The target was GTP diphosphokinase.

Target sequence: MNQWDLFLSPYHQAIDELKVKLKGIRKQFINEGKSSPIEFVTGRVKPVPSIIEKANTRGIAFDKLSEEMYDIAGLRLMCQFVDDIDVVVNMLKARRDFEVVEERDYIKDTKESGYRSYHVIIKYPIETLSGQKFILAEIQIRTLAMNFWATIEHTLRYKYSGDYPPEIRTRLERAAEAAFLLDEEMSEIREEIQEAQKYYTEQRSEKR

Starting nanobody (numbered sequentially, not by an antibody scheme): EVQLVESGGGLVQAGGSLRLSCVASGIDSSLFFMAWYRQPPGNERDWVATIIDDGAGYADSVKGRFTVSRDNAKNTLYLQMNSLEPEDTATYYCWDAANRIWGQGTLVTVSS

Modelled complex:
């Protein structure tokens, strides 16, 4: 077992444990007969070459990785509706099994590229044979549309060296805005359906 | 359908305390995932506190001063607000996250 395998082992354990716990939330909503705010849970440990590259770019000393690189363990939570992202964020902040230590709202404060997501950094305790350890993990909360755009943009970025030409950047930004307009429309439709159901229920209650 | 009715708002001097109540009613009402939000005058609605089963979370601005709790027998959610400050002035809303239903709100005014 090399030194990277030993270093990353608790991160793999944290990802495995967190995926089970967060997938369980969707099941709990379904068991209660309610619509879940979470559609998918995914997670991964950042590959070693990516850890090295990011550490060099950010000026992070390798003996400080566990304290200063927040996304070695990364999870992604996908919501169907943009208005459910706040539900998920507040749920994460109320959990007793880890602490939310930082938040970044890239939905309200959209990145220049058009990237939208909500990021939380958690401090997660894991139990090992040598005692309790704390793992920093990044949870990205997105709609399916936000994730669609971000995943495709990441694929294009990976294959491209340098800055995008201005025309291509503008088209990517327009695509991101279109995805967000779709998210807003879908949340409004759900709210209107919910209002229509209130009116129907009130009419039935008044007849009783 | 679940309905939520808040009460307990009012005028209080800085440093004072208030306890807000939110009574849930209706078929399939449940308190397993509830939250408090507030909307200061002329501002957006801000998250205050969330309660899920036996866990609770708080916005940084209210940690240590506010406590969320519930009484399942009475189908009621509470927000105990201590050491109130003028910046706590807002309409406070109860929210059922599982049903995505808001209450009507109760006004809290904290005078200096």
């Amino acid at each position: 077992m090399n030194q990277w395998d030993l270093f990353l082992s608790p991160y793999h354990q944290a990802i495995d444990e967190l995926k089970v716990k967060l997938k369980g939330i969707r099941k709990q909503f379904i068991n209660e007969g309610k619509s879940s705010p979470i559609e998918f849970v995914t997670g991964r440990v950042k590959p070693v070459p990516s850890i090295i590259e990011k550490a060099n770019t950010r000026g992070i000393a390798f003996d400080k990785l566990s304290e200063e690189m927040y996304d070695i363990a990364g999870l992604r939570l996908m919501c169907q509706f943009v208005d459910d992202i706040d539900v998920v964020v507040n749920m994460l902040k109320a959990r007793r099994d880890f602490e939310v230590v930082e938040e970044r709202d890239y939905i309200k404060d959209t990145k220049e590229s058009g990237y939208r997501s909500y990021h939380v950094i958690i401090k997660y305790p894991i139990e090992t044979l040598s005692g309790q350890k704390f793992i920093l993990a990044e949870i990205q909360i997105r709609t399916l549309a936000m994730n669609f755009w971000a995943t495709i943009e990441h694929t294009l970025r990976y294959k491209y060296s340098g800055d995008y030409p201005p025309e291509i950047r503008t088209r990517l930004e327009r695509a991101a805005e279109a995805a967000f307009l779709l998210d807003e429309e879908m949340s409004e439709i759900r709210e209107e359906i919910q209002e229509a159901q209130k009116y129907y229920t009130e009419q039935r209650s008044e007849k009783r | 359908e679940v309905q939520l009715v808040e009460s307990g708002g009012g005028l209080v001097q800085a440093g004072g305390s208030l306890r807000l109540s939110c009574v849930a009613s209706g078929i399939d009402s449940s308190l397993f995932f509830m939250a408090w939000y507030r909307q200061p005058p002329g501002n957006e609605r801000d998250w205050v506190a969330t309660i899920i089963d036996d866990g609770a979370g708080y916005a940084d601005s209210v940690k240590g001063r506010f406590t969320v709790s519930r009484d399942n027998a009475k189908n009621t959610l509470y927000l105990q607000m201590n050491s109130l400050e003028p910046e706590d002035t807002a309409t406070y809303y109860c929210w059922d996250a599982a049903n995505r239903i808001w209450g009507q709100g109760t006004l809290v005014t904290v005078s200096s």

Nothing was measured: all structures and all effects on binding are a model's predictions.

## Round 1: A98I

Once A98I was introduced, the nanobody became a weaker binder in the prediction. A98, in CDR3, had only grazed target F29 and K34, and the variant could not be placed reliably. A branched side chain may have been too bulky there. The starting design remained the reference, the best so far.

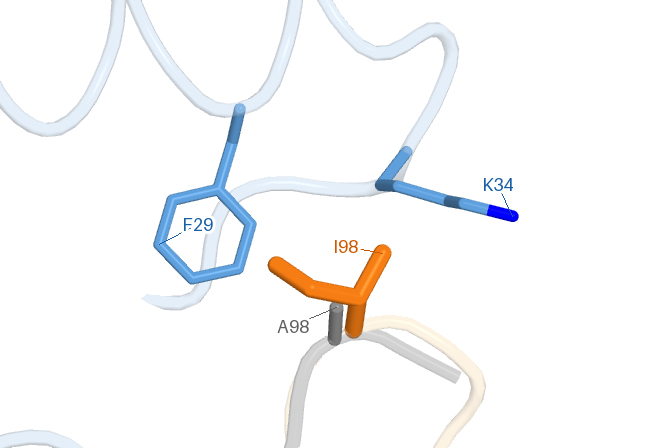
A98I overlaid on the earlier pose near target F29 and K34, with the old side chain gray, the new one orange and target residues blue. In every panel, a dashed line is a polar contact in that particular model; some don't hold up in repeat predictions, and the text doesn't count them.

## Round 2: F33W+R100Q

With F33W+R100Q, the computed verdict for binding was impairment. F33 in CDR1 had rested against target F29, V87 and M91. R100 in CDR3 had formed a salt bridge with target D84 and a hydrogen bond to the S35 backbone. No dependable pose emerged. Crowding by tryptophan or loss of the charge could have been responsible, and both swaps were dropped.

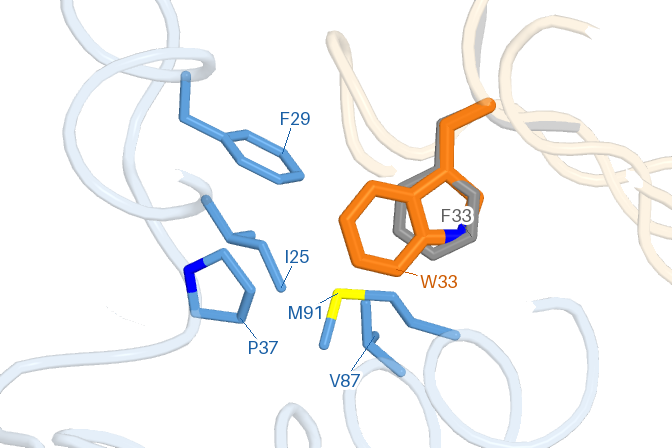
F33W overlaid on the earlier pose, among target I25, F29, P37, V87 and M91.

## Round 3: A56F+R100H

Following A56F+R100H, the modelled complex was less stable. A56 in CDR2 had lightly brushed target K93 and A94, and the variant's position was uncertain. Histidine, shorter than arginine and mostly neutral, probably could not keep the bridge to target D84, though the new phenylalanine might also have interfered. Neither swap was kept.

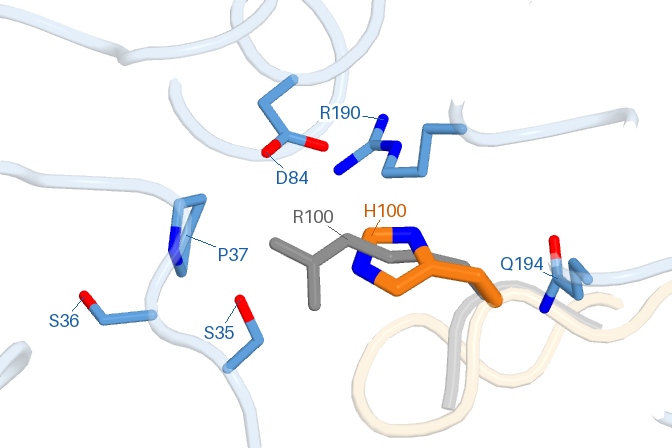
R100H overlaid on the earlier pose, near target S35, D84 and R190.

## Round 4: T50H

When T50H was made, predicted binding went down. T50 in CDR2 had sat against target A94, and with histidine no convincing arrangement was found. The ring may not have fitted a space suited to threonine, which stayed.

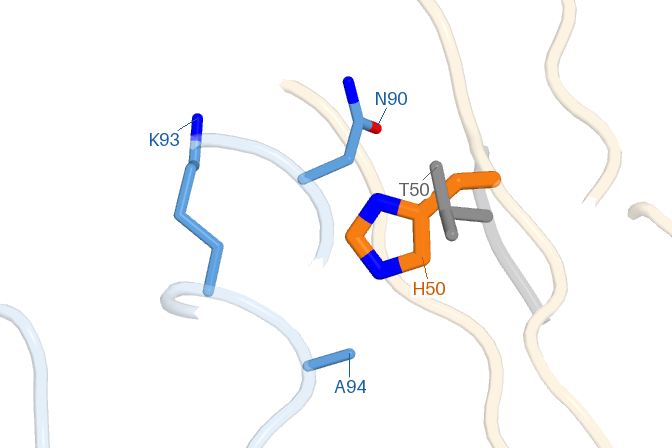
T50H beside target N90, K93 and A94.

## Round 5: N99D

Taken on its own, N99D appeared to favor binding in the model. N99 in CDR3 had hydrogen-bonded to target K34, whereas aspartate lay against that lysine and formed a salt bridge. Adding a complementary charge with almost no change of shape was the likely benefit. This variant became the reference.

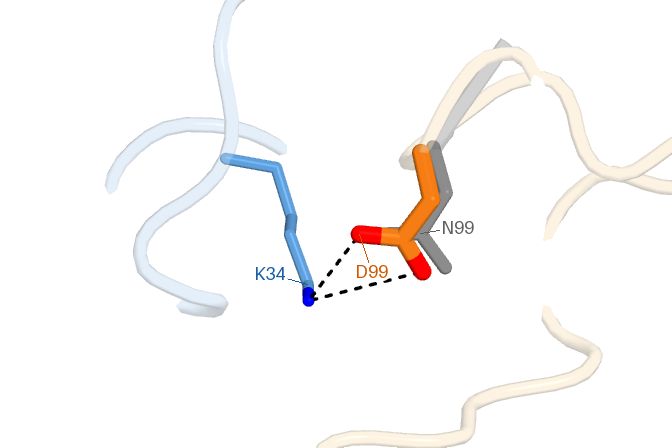
N99D next to target K34.

## Round 6: D99T

What D99T produced was weaker predicted binding. The salt bridge vanished, and the short, neutral threonine scarcely reached target K34. A new hydrogen bond from binder S30 to target E32 apparently did not compensate. This supported the value of a negative charge here, and D99 was retained.

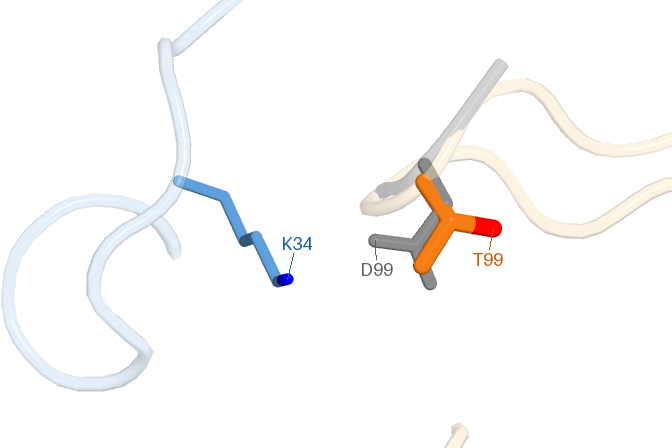
D99T next to target K34.

## Round 7: D28E+G55A

Once D28E+G55A was introduced, the nanobody was predicted to bind neither more tightly nor more weakly. Position 28 in CDR1 kept its backbone hydrogen bond to target K34, which needs no particular side chain. In CDR2, A55 leaned on target R96, which glycine had hardly touched, but binder A56 lost its backbone hydrogen bond to target A94. Gain and loss may have cancelled, and the reference stood.

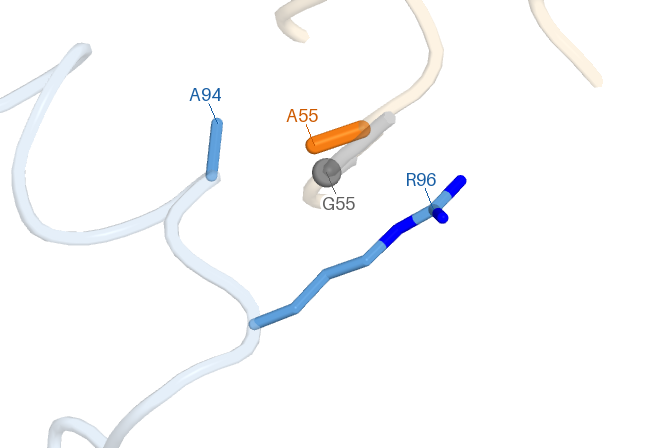
G55A near target A94 and R96.

## Round 8: G57I

With G57I, the computed verdict was essentially no change. Isoleucine turned a faint CDR2 contact with target K93 and A94 into real packing, and binder R100 gained a hydrogen bond to target S35. However, target A94 lost its contact with binder T50 and its backbone bond to binder A56. The added bulk seemed merely to trade contacts, so G57 stayed.

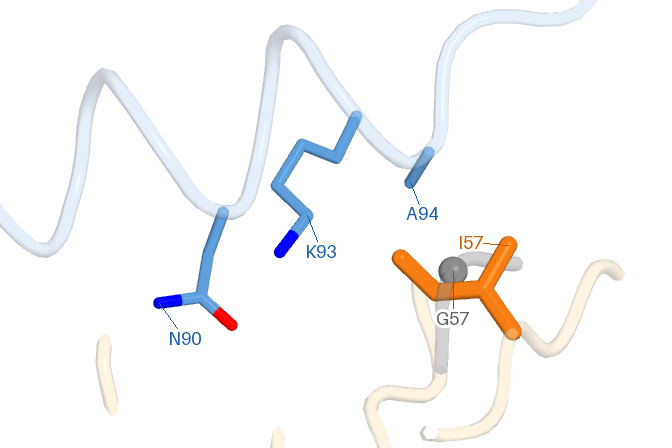
G57I alongside target N90, K93 and A94.

## Round 9: T50D+G57D

Following T50D+G57D, the complex was predicted to be far less stable. Both CDR2 positions had faced target A94, and the variant had no trustworthy pose. Burying carboxylates against a methyl group would be costly, even with target K93 nearby, but the two swaps could not be judged separately. Both were discarded.

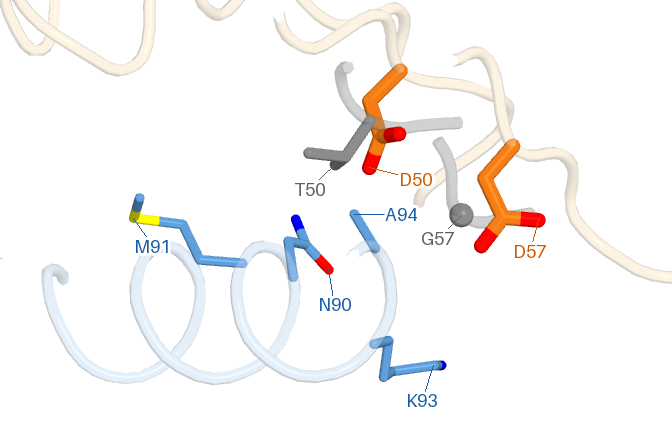
T50D+G57D near target N90, M91, K93 and A94.

## Round 10: A97L+D99G

When A97L+D99G was made, predicted binding fell steeply, and the model could not settle on a placement. Glycine removed the side chain that paired with target K34. Leucine may also have crowded CDR3, where A97 had just skimmed target F29 and V87. The reference was unchanged.

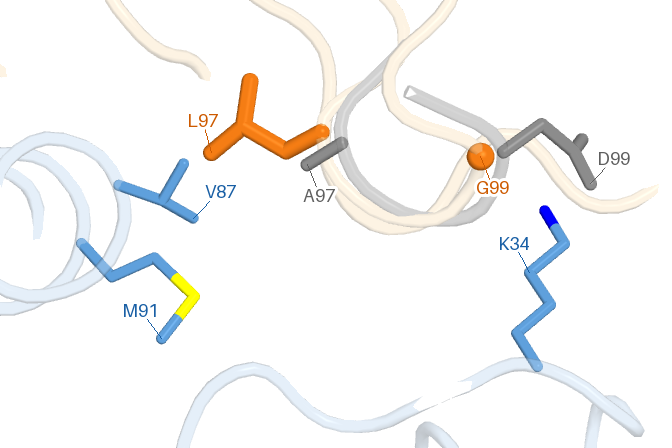
A97L+D99G with target K34, V87 and M91.

## Round 11: I52M+G55S

Taken together, I52M+G55S appeared to favor binding in the model. In the reference, these CDR2 positions had made only glancing contacts, I52 with target M91 and A94, and G55 with target A94 and R96. Now M52 nestled against M91 and S55 against R96, although binder A56 lost its backbone bond to A94. Flexible methionine plausibly reached the hydrophobic surface better, but neither swap was isolated. The pair entered the reference.

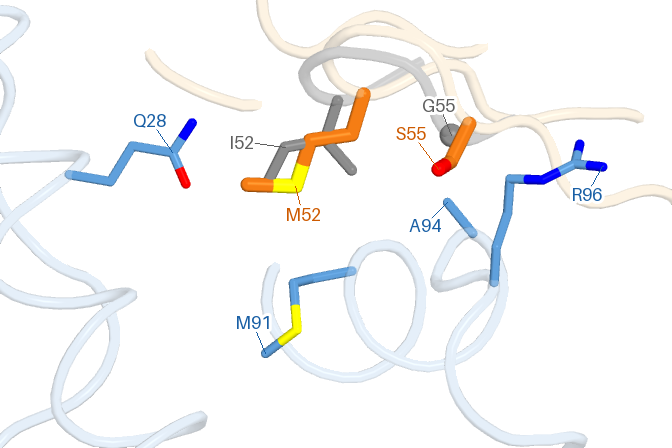
I52M+G55S among target Q28, M91, A94 and R96.

## Round 12: D53G

What D53G produced was tighter predicted binding. D53 had hydrogen-bonded to target Q28 in the starting design but had no persistent contact in the reference, and neither did glycine. Instead, binder S55 gained a hydrogen bond to the backbone of target A94, while binder F32 lost contact with target F29. Glycine may have let CDR2 adopt a better-fitting shape. The swap was carried forward.

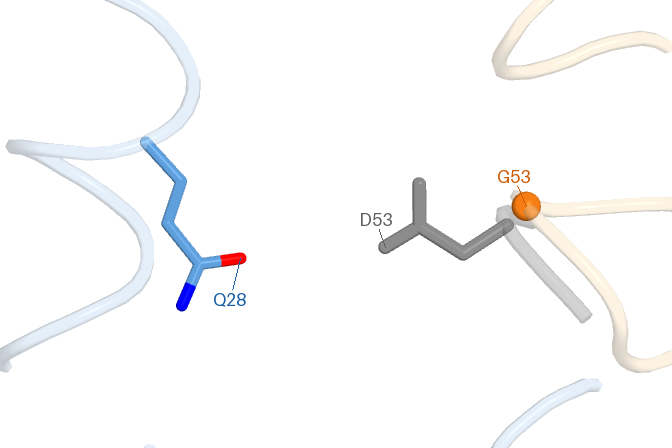
D53G near target Q28.

## Round 13: M52I+A56T

Once M52I+A56T was introduced, the nanobody became a weaker binder in the model. I52 touched target A94 as well as M91, T56 stayed as marginal as alanine, and binder F32 regained target F29. However, binder S55 lost its bond to the A94 backbone, and binder W95 lost contact with target N90. Either beta-branched residue could have shifted the loop, and neither was adopted.

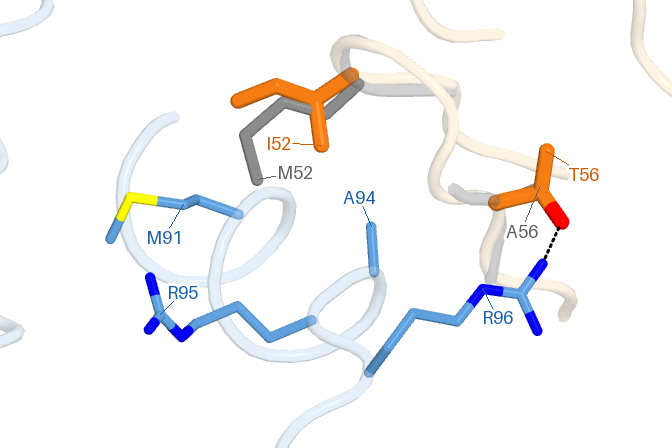
M52I+A56T near target M91, A94, R95 and R96.

## Round 14: D28T+F33L

With D28T+F33L, the computed verdict was improvement. In CDR1, D28 had hardly reached target K34, and T28 made no lasting contact. F33 had touched target F29, V87, N90 and M91, while L33 kept only M91. Elsewhere, binder F32 recovered target F29 and binder M52 extended to target A94 and R95, though binder A98 lost target K34. The smaller leucine perhaps let its neighbors sit closer, but D28T may have contributed. Both joined the reference.

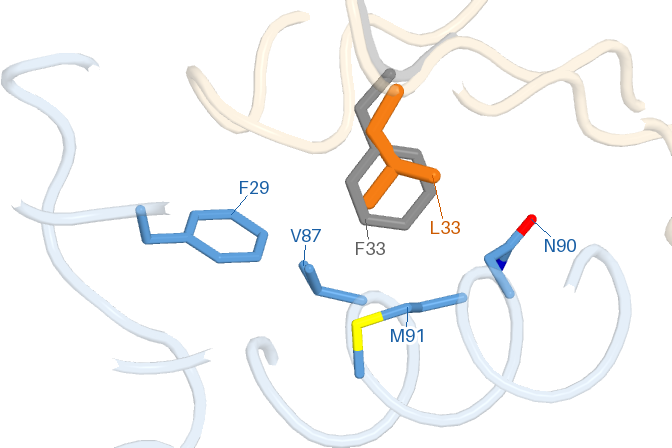
F33L facing target F29, V87, N90 and M91.

## Round 15: T50H+A98D

Following T50H+A98D, the modelled complex was much less stable and lacked a reliable pose. T50 had by now been hydrogen-bonding to target N90 and lying against N90 and A94, and histidine alone had already fared poorly in round 4. Aspartate at 98, near target F29 and K34, brought no rescue and may have added harm. Both were rejected.

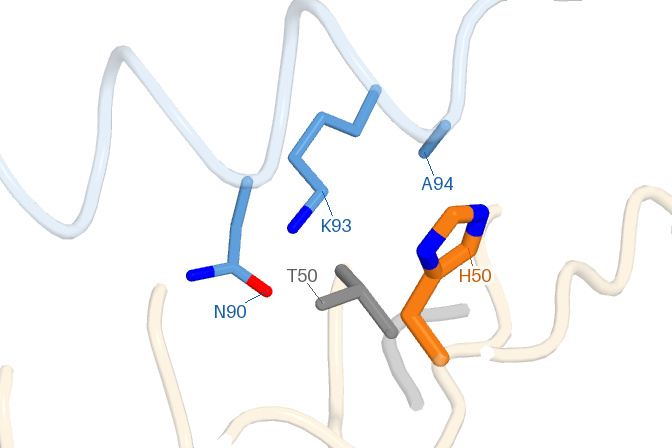
T50H beside target N90, K93 and A94.

## Round 16: L33A

When L33A was made, predicted binding went down. Alanine lost the contact with target M91. Binder W47 and T50 lost hydrogen bonds to target N90, and binder W95 lost contact with target D86. New contacts from binder Y37, W47 and A98 apparently did not make up for this. Position 33 seemed to need enough hydrophobic bulk to reach M91, so leucine stayed.

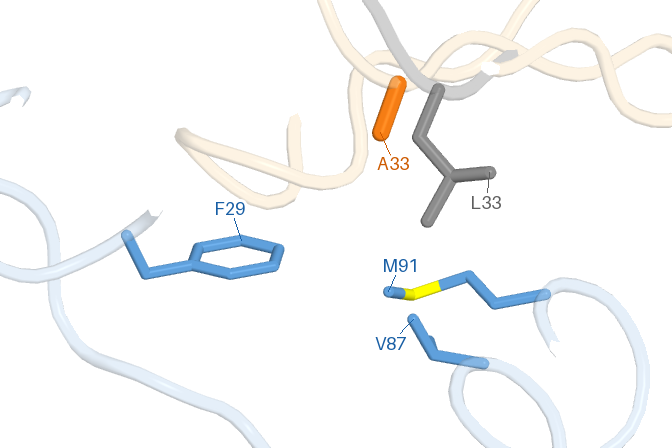
L33A facing target F29, V87 and M91.

## Round 17: S55L

Taken on its own, S55L appeared to disfavor binding in the model. Leucine still lay against target R96, but the hydrogen bond to the target A94 backbone disappeared, as did the salt bridge from binder D54 to R96. Leucine has no hydroxyl, and its bulk may have disturbed the neighboring charge pair. S55 was retained.

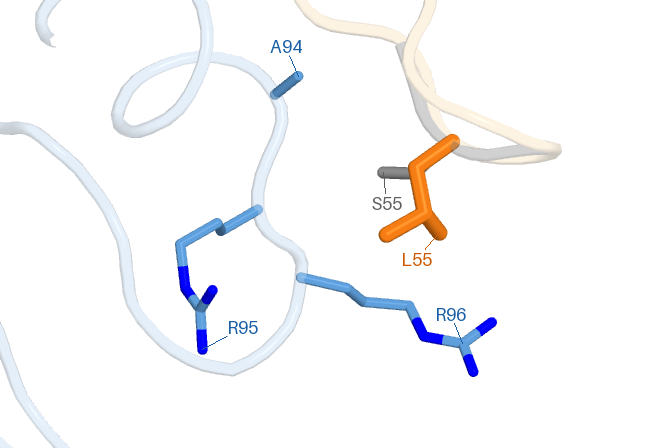
S55L near target A94, R95 and R96.

## The resulting design

The best design was the one from round 14, carrying D28T+F33L+I52M+D53G+G55S+N99D. It had a confidently modelled interface and was predicted to bind far better than the start.

Final sequence: EVQLVESGGGLVQAGGSLRLSCVASGITSSLFLMAWYRQPPGNERDWVATIMGDSAGYADSVKGRFTVSRDNAKNTLYLQMNSLEPEDTATYYCWDAADRIWGQGTLVTVSS

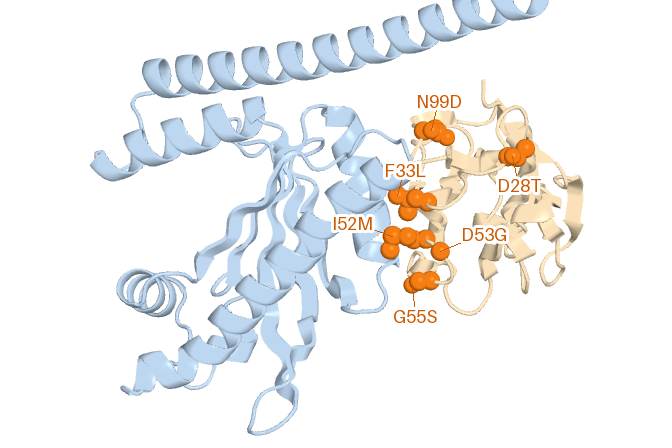
The whole final complex, with the target pale blue, the binder pale orange and side chains that differ from the start as orange spheres.

## What the predictions favored

The predictions favored hydrophobic side chains over target F29, V87, M91 and A94. Binder F32 covered F29, W95 and A97 met V87, and L33 and M52 shared M91. Binder Y37, W47 and T50 supplied hydrogen bonds to target N90.

Around this center, the model preferred complementary charges. Binder D99 paired with target K34, the best-supported choice, while binder D54 paired with target R96 and framework E44 with target K108. Binder R100 bridged to target D84 despite the like charge of nearby target R190, although it was only ever replaced alongside another swap. In CDR2, glycine suited position 53, and a small hydroxyl-bearing side chain suited 55.

The single swaps to avoid were histidine at binder position 50, isoleucine at 98, leucine at 55, alanine at 33 and threonine at 99. Aspartates at 50 and 57 together, and A97L with D99G, were strongly disfavored, while extra bulk at 57 brought no predicted gain.